The target was a CRISPR-associated endoribonuclease from Prevotellaceae, or possibly one domain of it, with this sequence: MRFKITFRIDRRQGDCLPINYQYEQSAVIYKILSNADKAYSAWLHDNGFQLDNGKHFKLFCYSRFQFEKYRIMRDRKCINVIEDKIEWYVSFLPEKSTAEFVHGLFANQHVVIGNKDYRVALDVVGIEALSSKPLEDAMTFRVNSSICIREKKDNRVQYLSPLDNHYREGLLKGLLARYESFYGCPFMGDISSFGFELLTHKPKSVLITIKADTPEQTRVRGYRYDFRLKAPIELMKIAYEGGLGELCSQGFGFIENK

The starting design was an 82-residue minibinder: LSRAEKIQALIEVMRRAIEKQRAKGNIKGAKDLESYIKALKEAGGDPEAILEVLEKVLEFFLSHLVDPEDFKEAIRLLFEIR

Backbone model:
């Protein structure tokens, strides 16, 4: 289920976010979950939905913040939030995650986000449960948060472009893996008609630094574009509610109906 | 809308949910939700008493199979009242 959360900034903690704030958004989700059920939040963070091959999925995704008015300050590596209202979309595939997220927001409406250098305090002033249009086996989407597809070649990780011949296969493999992790069995439906049609002439490349200024720092390449997806409704639900592509729980793969 | 008007709107959503729970045989759930309506009316203007009941109403809508439109409206009102 998807939610639209409306925040008001509390400027007592500051008015700037890190420019790469999408990683810090994941910490906010786990903190909100922990306000309702610490054991569930810890389990989702450390384990999640597992495959026999050791892959783990959290089965949630989220948008970038929608700022009313902001200024990017590249020399300081921050975003100055000028207007008080911030909107955020969050989506969960598991019903338990959905319920605990709403409980956690109700229990504590004060949220702090940022890193050691930049922090913003946010107060929840509204939540809207989004009614999705009925999912169809062919839908048109816009990538809100960039989509990441990785391929291992010659012991190197490569980030595929949506123009790459293997990109469609990468999307399908991710959906099938998430389906199996969630339902505990492989998807047994017909996938022969699975389709990906790029609608953007020149997809925009985005380079996101995760865990910046730590030994575990990683640069992740994603792409933003408009596209048409053809998939069985069960896989379409995975894509919409749980996210599309890789690293969805770290701020990738949030898609919107166009 | 005032806080009192929002609470009344929530009570109306809860009454619709009670009828639908009874119709599908969830008599215990319907009785629980009726008790929360009574508790909301008895709370008057007491913010702490209202909040305690709102937490129970939230738990009901998250733990039961409810009409999607009643769910959407209840969640919105619960956060607006809080």

The site combined a target helix, carrying Ala99, Val102, His103, Leu105, Phe106 and Ala107, with nearby strand residues such as Met1, Ile127 and Ala129, and the loop residue Gln109. All structures and effects on binding described here were computed, and none was measured.

From the binder's third helix, Leu51, Leu54, Glu55 and Leu58 gathered around the target's Phe106. Leu58 also touched His103, Glu59 hydrogen bonded to that histidine, and Leu62 lay against Ala99, Val102 and His103. From the binder's fourth helix, Phe71 met Met1 and Ala129, while Phe79 rested on Val102, Leu105, Phe106 and Ile127. The binder's terminal Arg82 lay against Phe106 and Gln109, with hydrogen bonds to Gln109 and to the backbone of Phe106 and Ala107.

The first step, Leu78Pro in the binder's fourth helix, was predicted to be severely damaging. The leucine had only grazed the target's Phe106, yet with proline the binder could not be placed reliably on the target. Proline lacks the backbone NH that a helix uses for hydrogen bonding, so it may have disturbed the neighbouring Phe79 in this sequence. The starting design was kept.

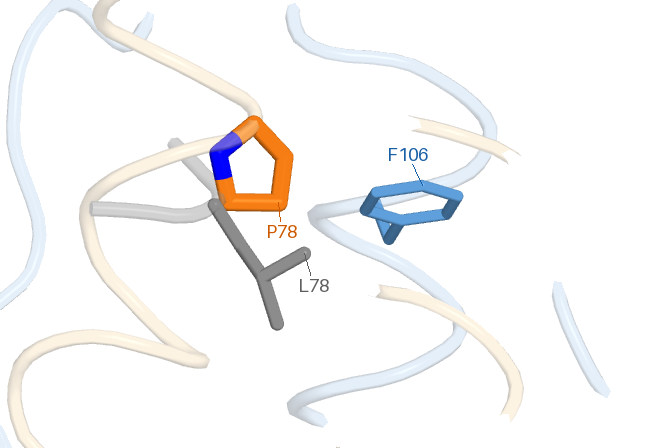
The binder's Leu78Pro is shown beside Phe106, with the old side chain in gray, the new one in orange and the target in blue. The close-ups each come from a single predicted structure, whose polar contacts are dashed; the discussion ignores those that don't recur across predictions.

With Met14Leu, in the binder's first helix, the modelled interaction got stronger. Neither residue made lasting contact with the target, so the interface offered no explanation. Leucine is less flexible than methionine and suits helices well, and it may have steadied the binder's own fold. This variant became the best design so far.

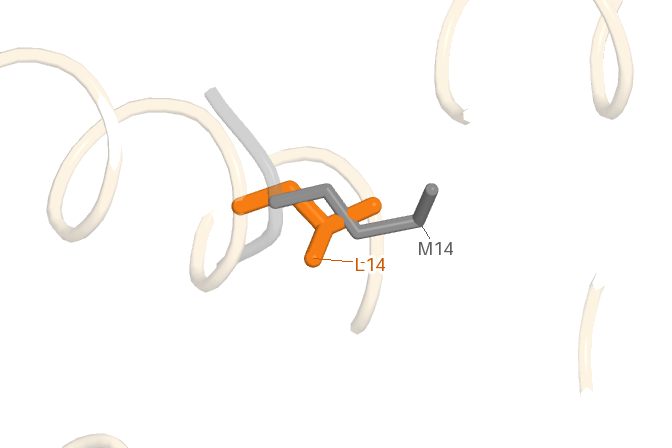
The binder's Met14Leu is shown, with no target residue near enough to draw.

Leu78Pro was then tried on the design carrying Leu14, and the prediction was again heavily damaging. As before, a faint contact with the target's Phe106 gave way to a complex with no dependable arrangement. Leu14 had not made room for this proline, and the change was dropped.

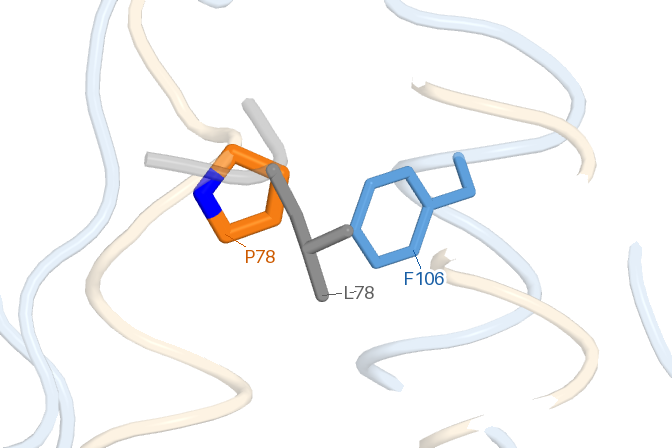
The binder's Leu78Pro is shown next to the target's Phe106.

Glu59Tyr, in the binder's third helix, made the modelled interaction weaker. Glutamate had both touched the target's His103 and hydrogen bonded to it, whereas tyrosine kept only the touch. A carboxylate is a good partner for a histidine NH, and the bulky ring was probably a poorer match at this polar spot. Glu59 stayed.

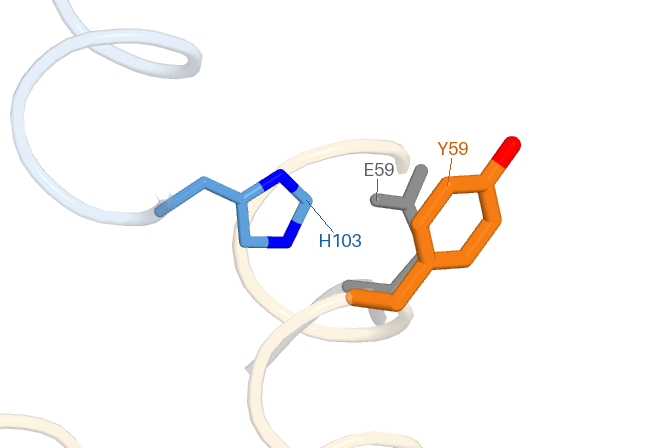
The binder's Glu59Tyr is shown with the target's His103.

The next step combined Leu51Arg/Leu58Ala/Lys72Leu/Ile75Arg and was predicted to be very damaging. Beforehand, Leu51 had touched the target's Phe106, Leu58 had touched His103 and Phe106, Lys72 had formed a salt bridge with Glu128, and Ile75 had leaned on Ile127. Afterwards no trustworthy complex emerged. The set put charges at hydrophobic contacts, shortened a central side chain and removed an ion pair. Any of these could have mattered, and all were discarded.

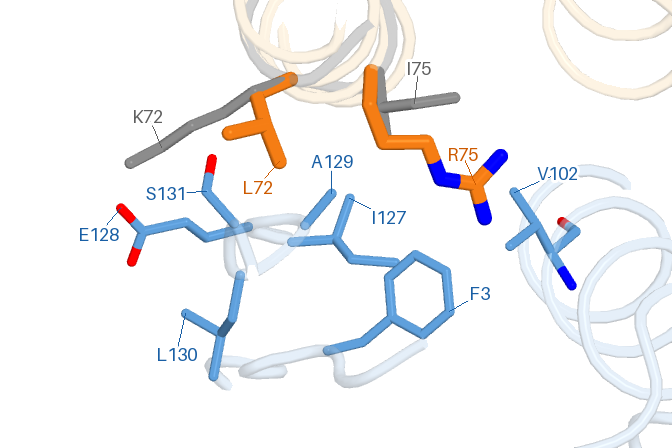
The binder's Ile75Arg and Lys72Leu are overlaid on the earlier design's pose, near target residues including Val102, Ile127 and Glu128.

Under Leu62Tyr, in the third helix, the modelled interaction became much weaker. Tyrosine met the same target residues as leucine had: Ala99, Val102 and His103. Farther away, the binder's Lys72 lost its contact and salt bridge with Glu128 and hydrogen bonded to Ser131 instead. One reading is that the larger, hydroxyl-bearing ring fitted poorly against the target helix and shifted the binder. Keeping the same neighbours did not guarantee the same fit, and Leu62 was retained.

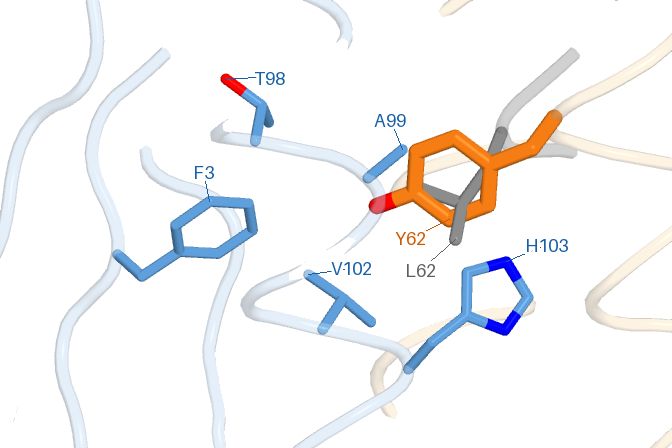
The binder's Leu62Tyr is shown among target residues including Ala99, Val102 and His103.

Leu65Glu, in the loop after the binder's third helix, was predicted to be advantageous. Neither side chain had a persistent target partner, so contacts did not account for the gain. If this position faced solvent, a charged residue would plausibly have suited it better than a greasy one. Glu65 joined Leu14 in the best design so far.

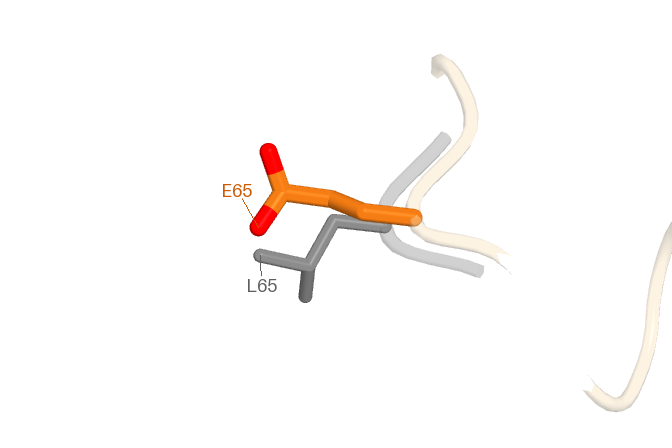
The binder's Leu65Glu is shown without target residues, as none lay close enough.

Val53Ala left the modelled interaction essentially unchanged. Although it belonged to the third helix, position 53 did not engage the target with either side chain, and the binder apparently managed without valine's extra bulk. The change was not adopted at this step.

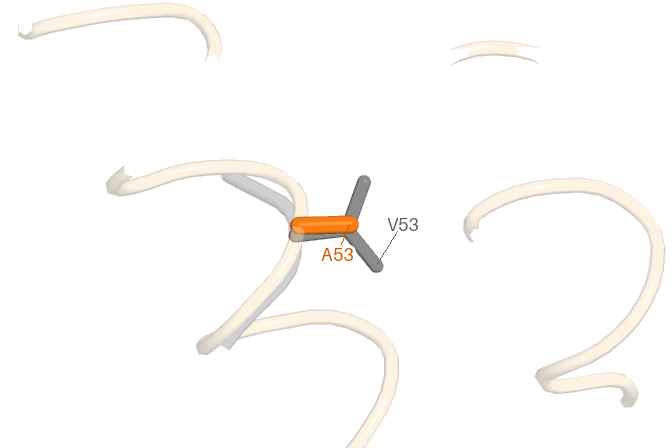
The binder's Val53Ala is shown, with the target too distant to be drawn.

For Lys31Glu/Leu51Glu/Val53Ala/Leu78Pro, the modelled interaction grew stronger. Position 31, in the second helix, and position 53 stayed clear of the target. Glu51 touched the target's Phe106 as leucine had, presumably through the hydrocarbon part of its side chain, and Pro78 sat against that ring more fully than Leu78 had. The binder's Glu55 gained a hydrogen bond to His103, while Leu58 lost contact with it.

No single change could take the credit. Val53Ala had been neutral alone, and Leu78Pro had twice been very damaging in designs that lacked both Glu65 and these companions. The effect of the proline evidently depended on the surrounding sequence. All four changes were carried into the best design so far.

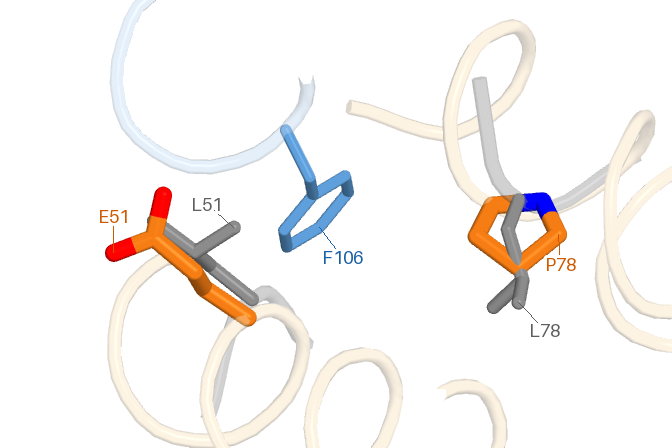
The binder's Leu51Glu and Leu78Pro are shown around the target's Phe106.

Leu58Thr/Pro78Phe/Phe79Leu/Arg82Tyr came out as severely damaging in the prediction. Each of the original residues had touched the target's Phe106. Phe79 had also reached Val102, Leu105 and Ile127, and Arg82 had hydrogen bonded to the Phe106 backbone. With all of them replaced, the binder's position became uncertain. Reshaping so much of the surface around one ring probably spoiled the fit, though the blame could not be divided. None of the changes was kept.

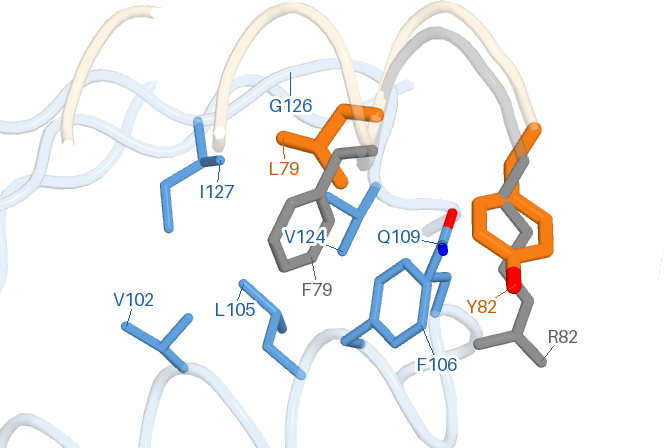
The binder's Phe79Leu and Arg82Tyr are laid onto the earlier design's pose, near target residues including Leu105, Phe106, Gln109 and Ile127.

Glu55Gln was predicted to be tolerated, with no clear gain or loss. Glutamate had hydrogen bonded to the target's His103 and lain against Phe106, while the uncharged glutamine only brushed them. This suggested that the recently gained hydrogen bond was not essential. Glu55 remained in place.

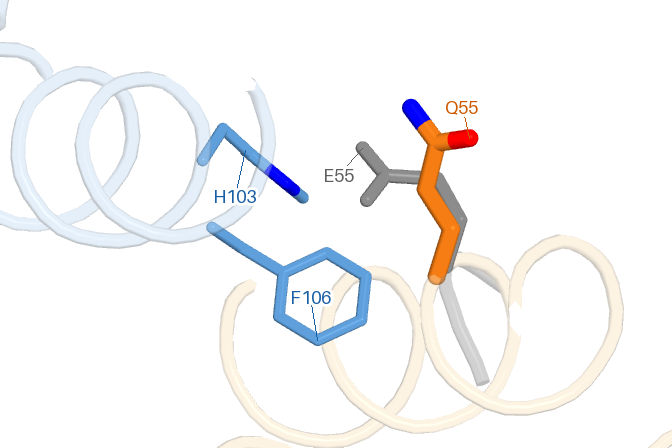
The binder's Glu55Gln is shown with the target's His103 and Phe106.

Phe71Leu, in the fourth helix, made little difference to the modelled interaction. The phenylalanine had covered the target's Met1 and Ala129, and the smaller leucine kept just a light touch on Met1. This edge of the site seemed to ask little of an aromatic ring. With nothing gained, Phe71 was kept.

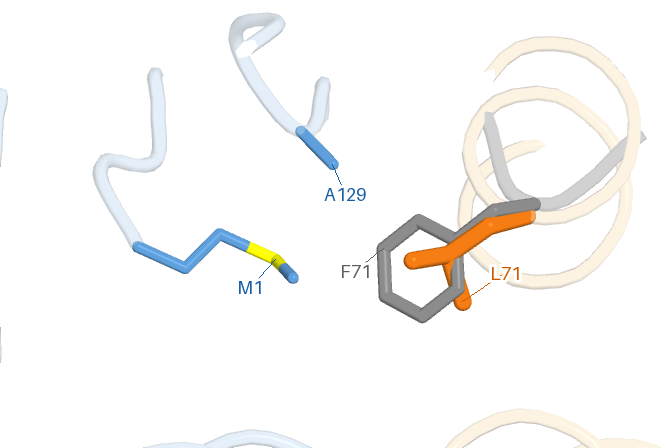
The binder's Phe71Leu is shown beside the target's Met1 and Ala129.

Phe79Leu, now on its own, weakened the modelled interaction. Leucine kept the target's Ile127 but gave up Val102, Leu105 and Phe106, meeting Gln109, Val124, Val125 and Gly126 instead. The binder's Ile75 picked up a contact with Val102. The broad phenyl ring had bridged the target's helix and strand, and the smaller side chain seemed unable to span both. The new contacts did not compensate, so Phe79 stayed.

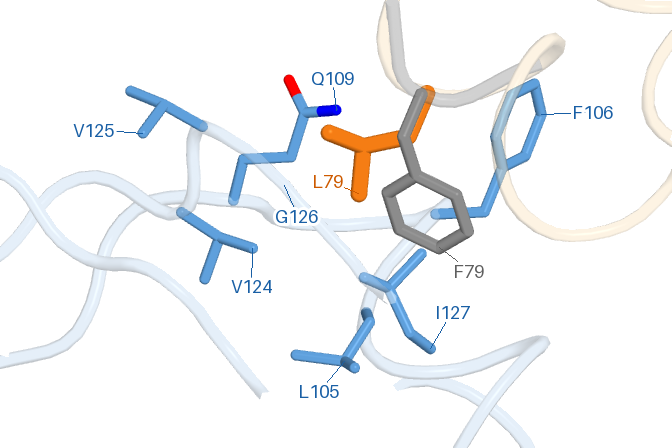
The binder's Phe79Leu is shown among target residues including Leu105, Phe106, Gln109, Val124 and Ile127.

After Glu51Lys/Glu55Asp/Lys72Arg/Pro78Leu, the modelled interaction was far weaker. Lys51 no longer held contact with the target's Phe106, and Asp55 and Leu78 only skimmed it. The shorter Asp55 also lacked the hydrogen bond to His103. Arg72 reached Ala129, Leu130 and Ser131, where lysine had merely grazed Ala129. Elsewhere in the binder, Leu58 regained His103, but Glu59 lost it and Ile75 lost Ile127. Loosening around Phe106 was a plausible cause, although no change was isolated, and the set was dropped.

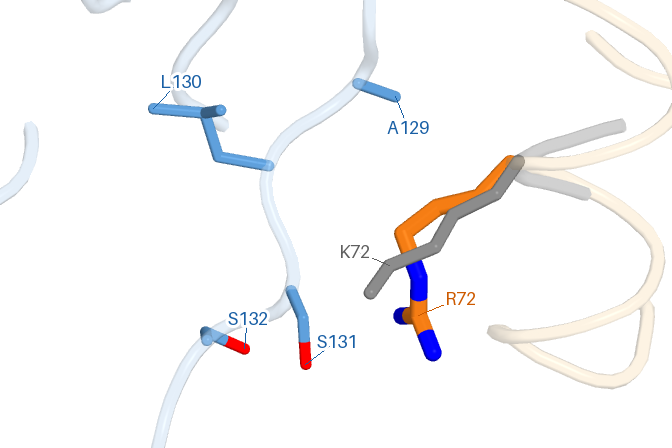
The binder's Lys72Arg is shown with the target's Ala129, Leu130, Ser131 and Ser132.

Leu62Lys was predicted to be highly damaging. Leucine's contacts with the target's Ala99, Val102 and His103 gave way to a model with no settled binding position. Lysine would have brought a charge to a largely nonpolar patch. Taken with the tyrosine result, this suggested that the spot suited a compact, wholly hydrophobic side chain, and Leu62 was again retained.

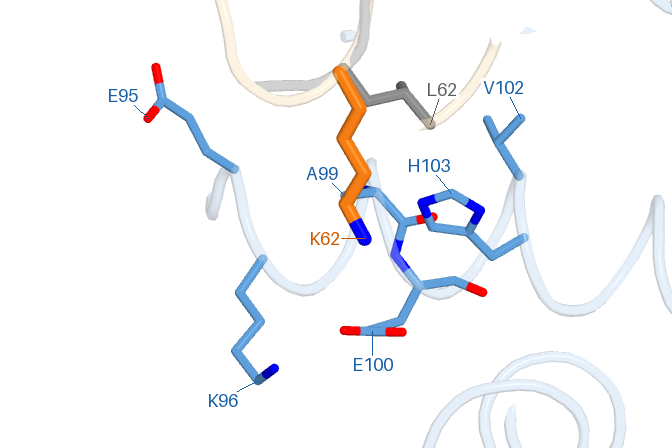
The binder's Leu62Lys is superimposed on the earlier design's pose, near target residues including Ala99, Val102 and His103.

Ile27Lys/Glu51Leu/His64Asn/Pro78Leu gave a weaker modelled interaction. Positions 27 and 64, in the second helix and a loop, had no steady target partners before or after. The restored Leu51 still touched the target's Phe106, but Leu78 met it only faintly. The binder's Leu58 recovered His103, while Glu55 lost its hydrogen bond there and Ile75 left Ile127. The result was consistent with Glu51 and Pro78 suiting this design, but the distant changes could also have contributed. The best design so far was unchanged.

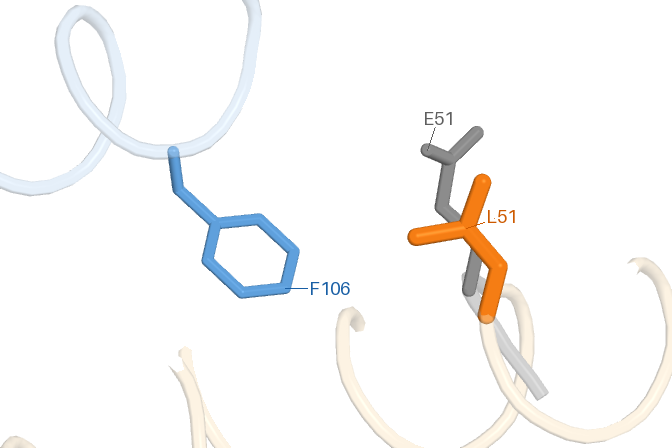
The binder's Glu51Leu is shown against the target's Phe106.

Phe79Met made the modelled interaction much weaker. Methionine kept the target's Leu105, Phe106 and Ile127 and added Gln109, but lost Val102. The binder's Arg82 also gained a hydrogen bond to Gln109. Like leucine, methionine was hydrophobic yet missed Val102, which suggested that the ring's size and flat shape mattered. The contacts did not explain why methionine fared worse than leucine. Phe79 was retained.

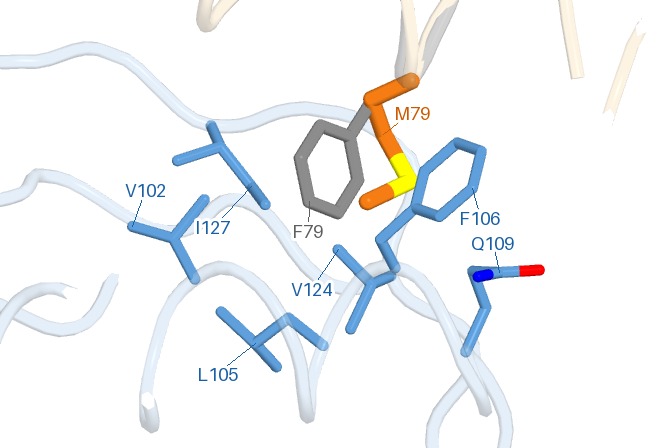
The binder's Phe79Met is shown among target residues including Val102, Leu105, Phe106 and Ile127.

The best design overall therefore carried Met14Leu/Lys31Glu/Leu51Glu/Val53Ala/Leu65Glu/Leu78Pro. It had a confidently modelled interface and was predicted to bind far better than the start. Its sequence was: LSRAEKIQALIEVLRRAIEKQRAKGNIKGAEDLESYIKALKEAGGDPEAIEEALEKVLEFFLSHEVDPEDFKEAIRLPFEIR

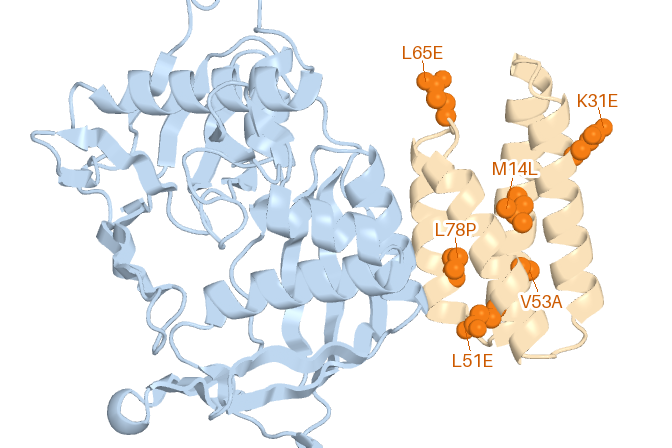
The final complex is shown with the target in pale blue, the binder in pale orange and the side chains that differ from the start as orange spheres.

For this target, the predictions favored a binder that surrounded Phe106 and covered the hydrophobic surface beside it. In the best design, the binder's Glu51, Leu54, Glu55, Leu58, Pro78, Phe79 and Arg82 enclosed that ring, with Arg82 also hydrogen bonding to its backbone, while Ile75 rested on the target's Ile127. The clearest preferences were for phenylalanine at binder position 79, bridging Val102, Leu105, Phe106 and Ile127, and for a compact hydrophobic leucine at 62, against Ala99, Val102 and His103. Glutamate was preferred to tyrosine at 59, although its hydrogen bond to His103 did not persist in the final model. Position 55 accepted glutamine and position 71 accepted leucine, and away from the interface Leu14 and Glu65 were both favored.

The predictions argued against a bulky or charged residue at 62, a nonaromatic substitute at 79, and wholesale replacement of the residues around the target's Phe106. They supported proline at 78 only in the company of other changes, and strongly disfavored it when it was introduced alone.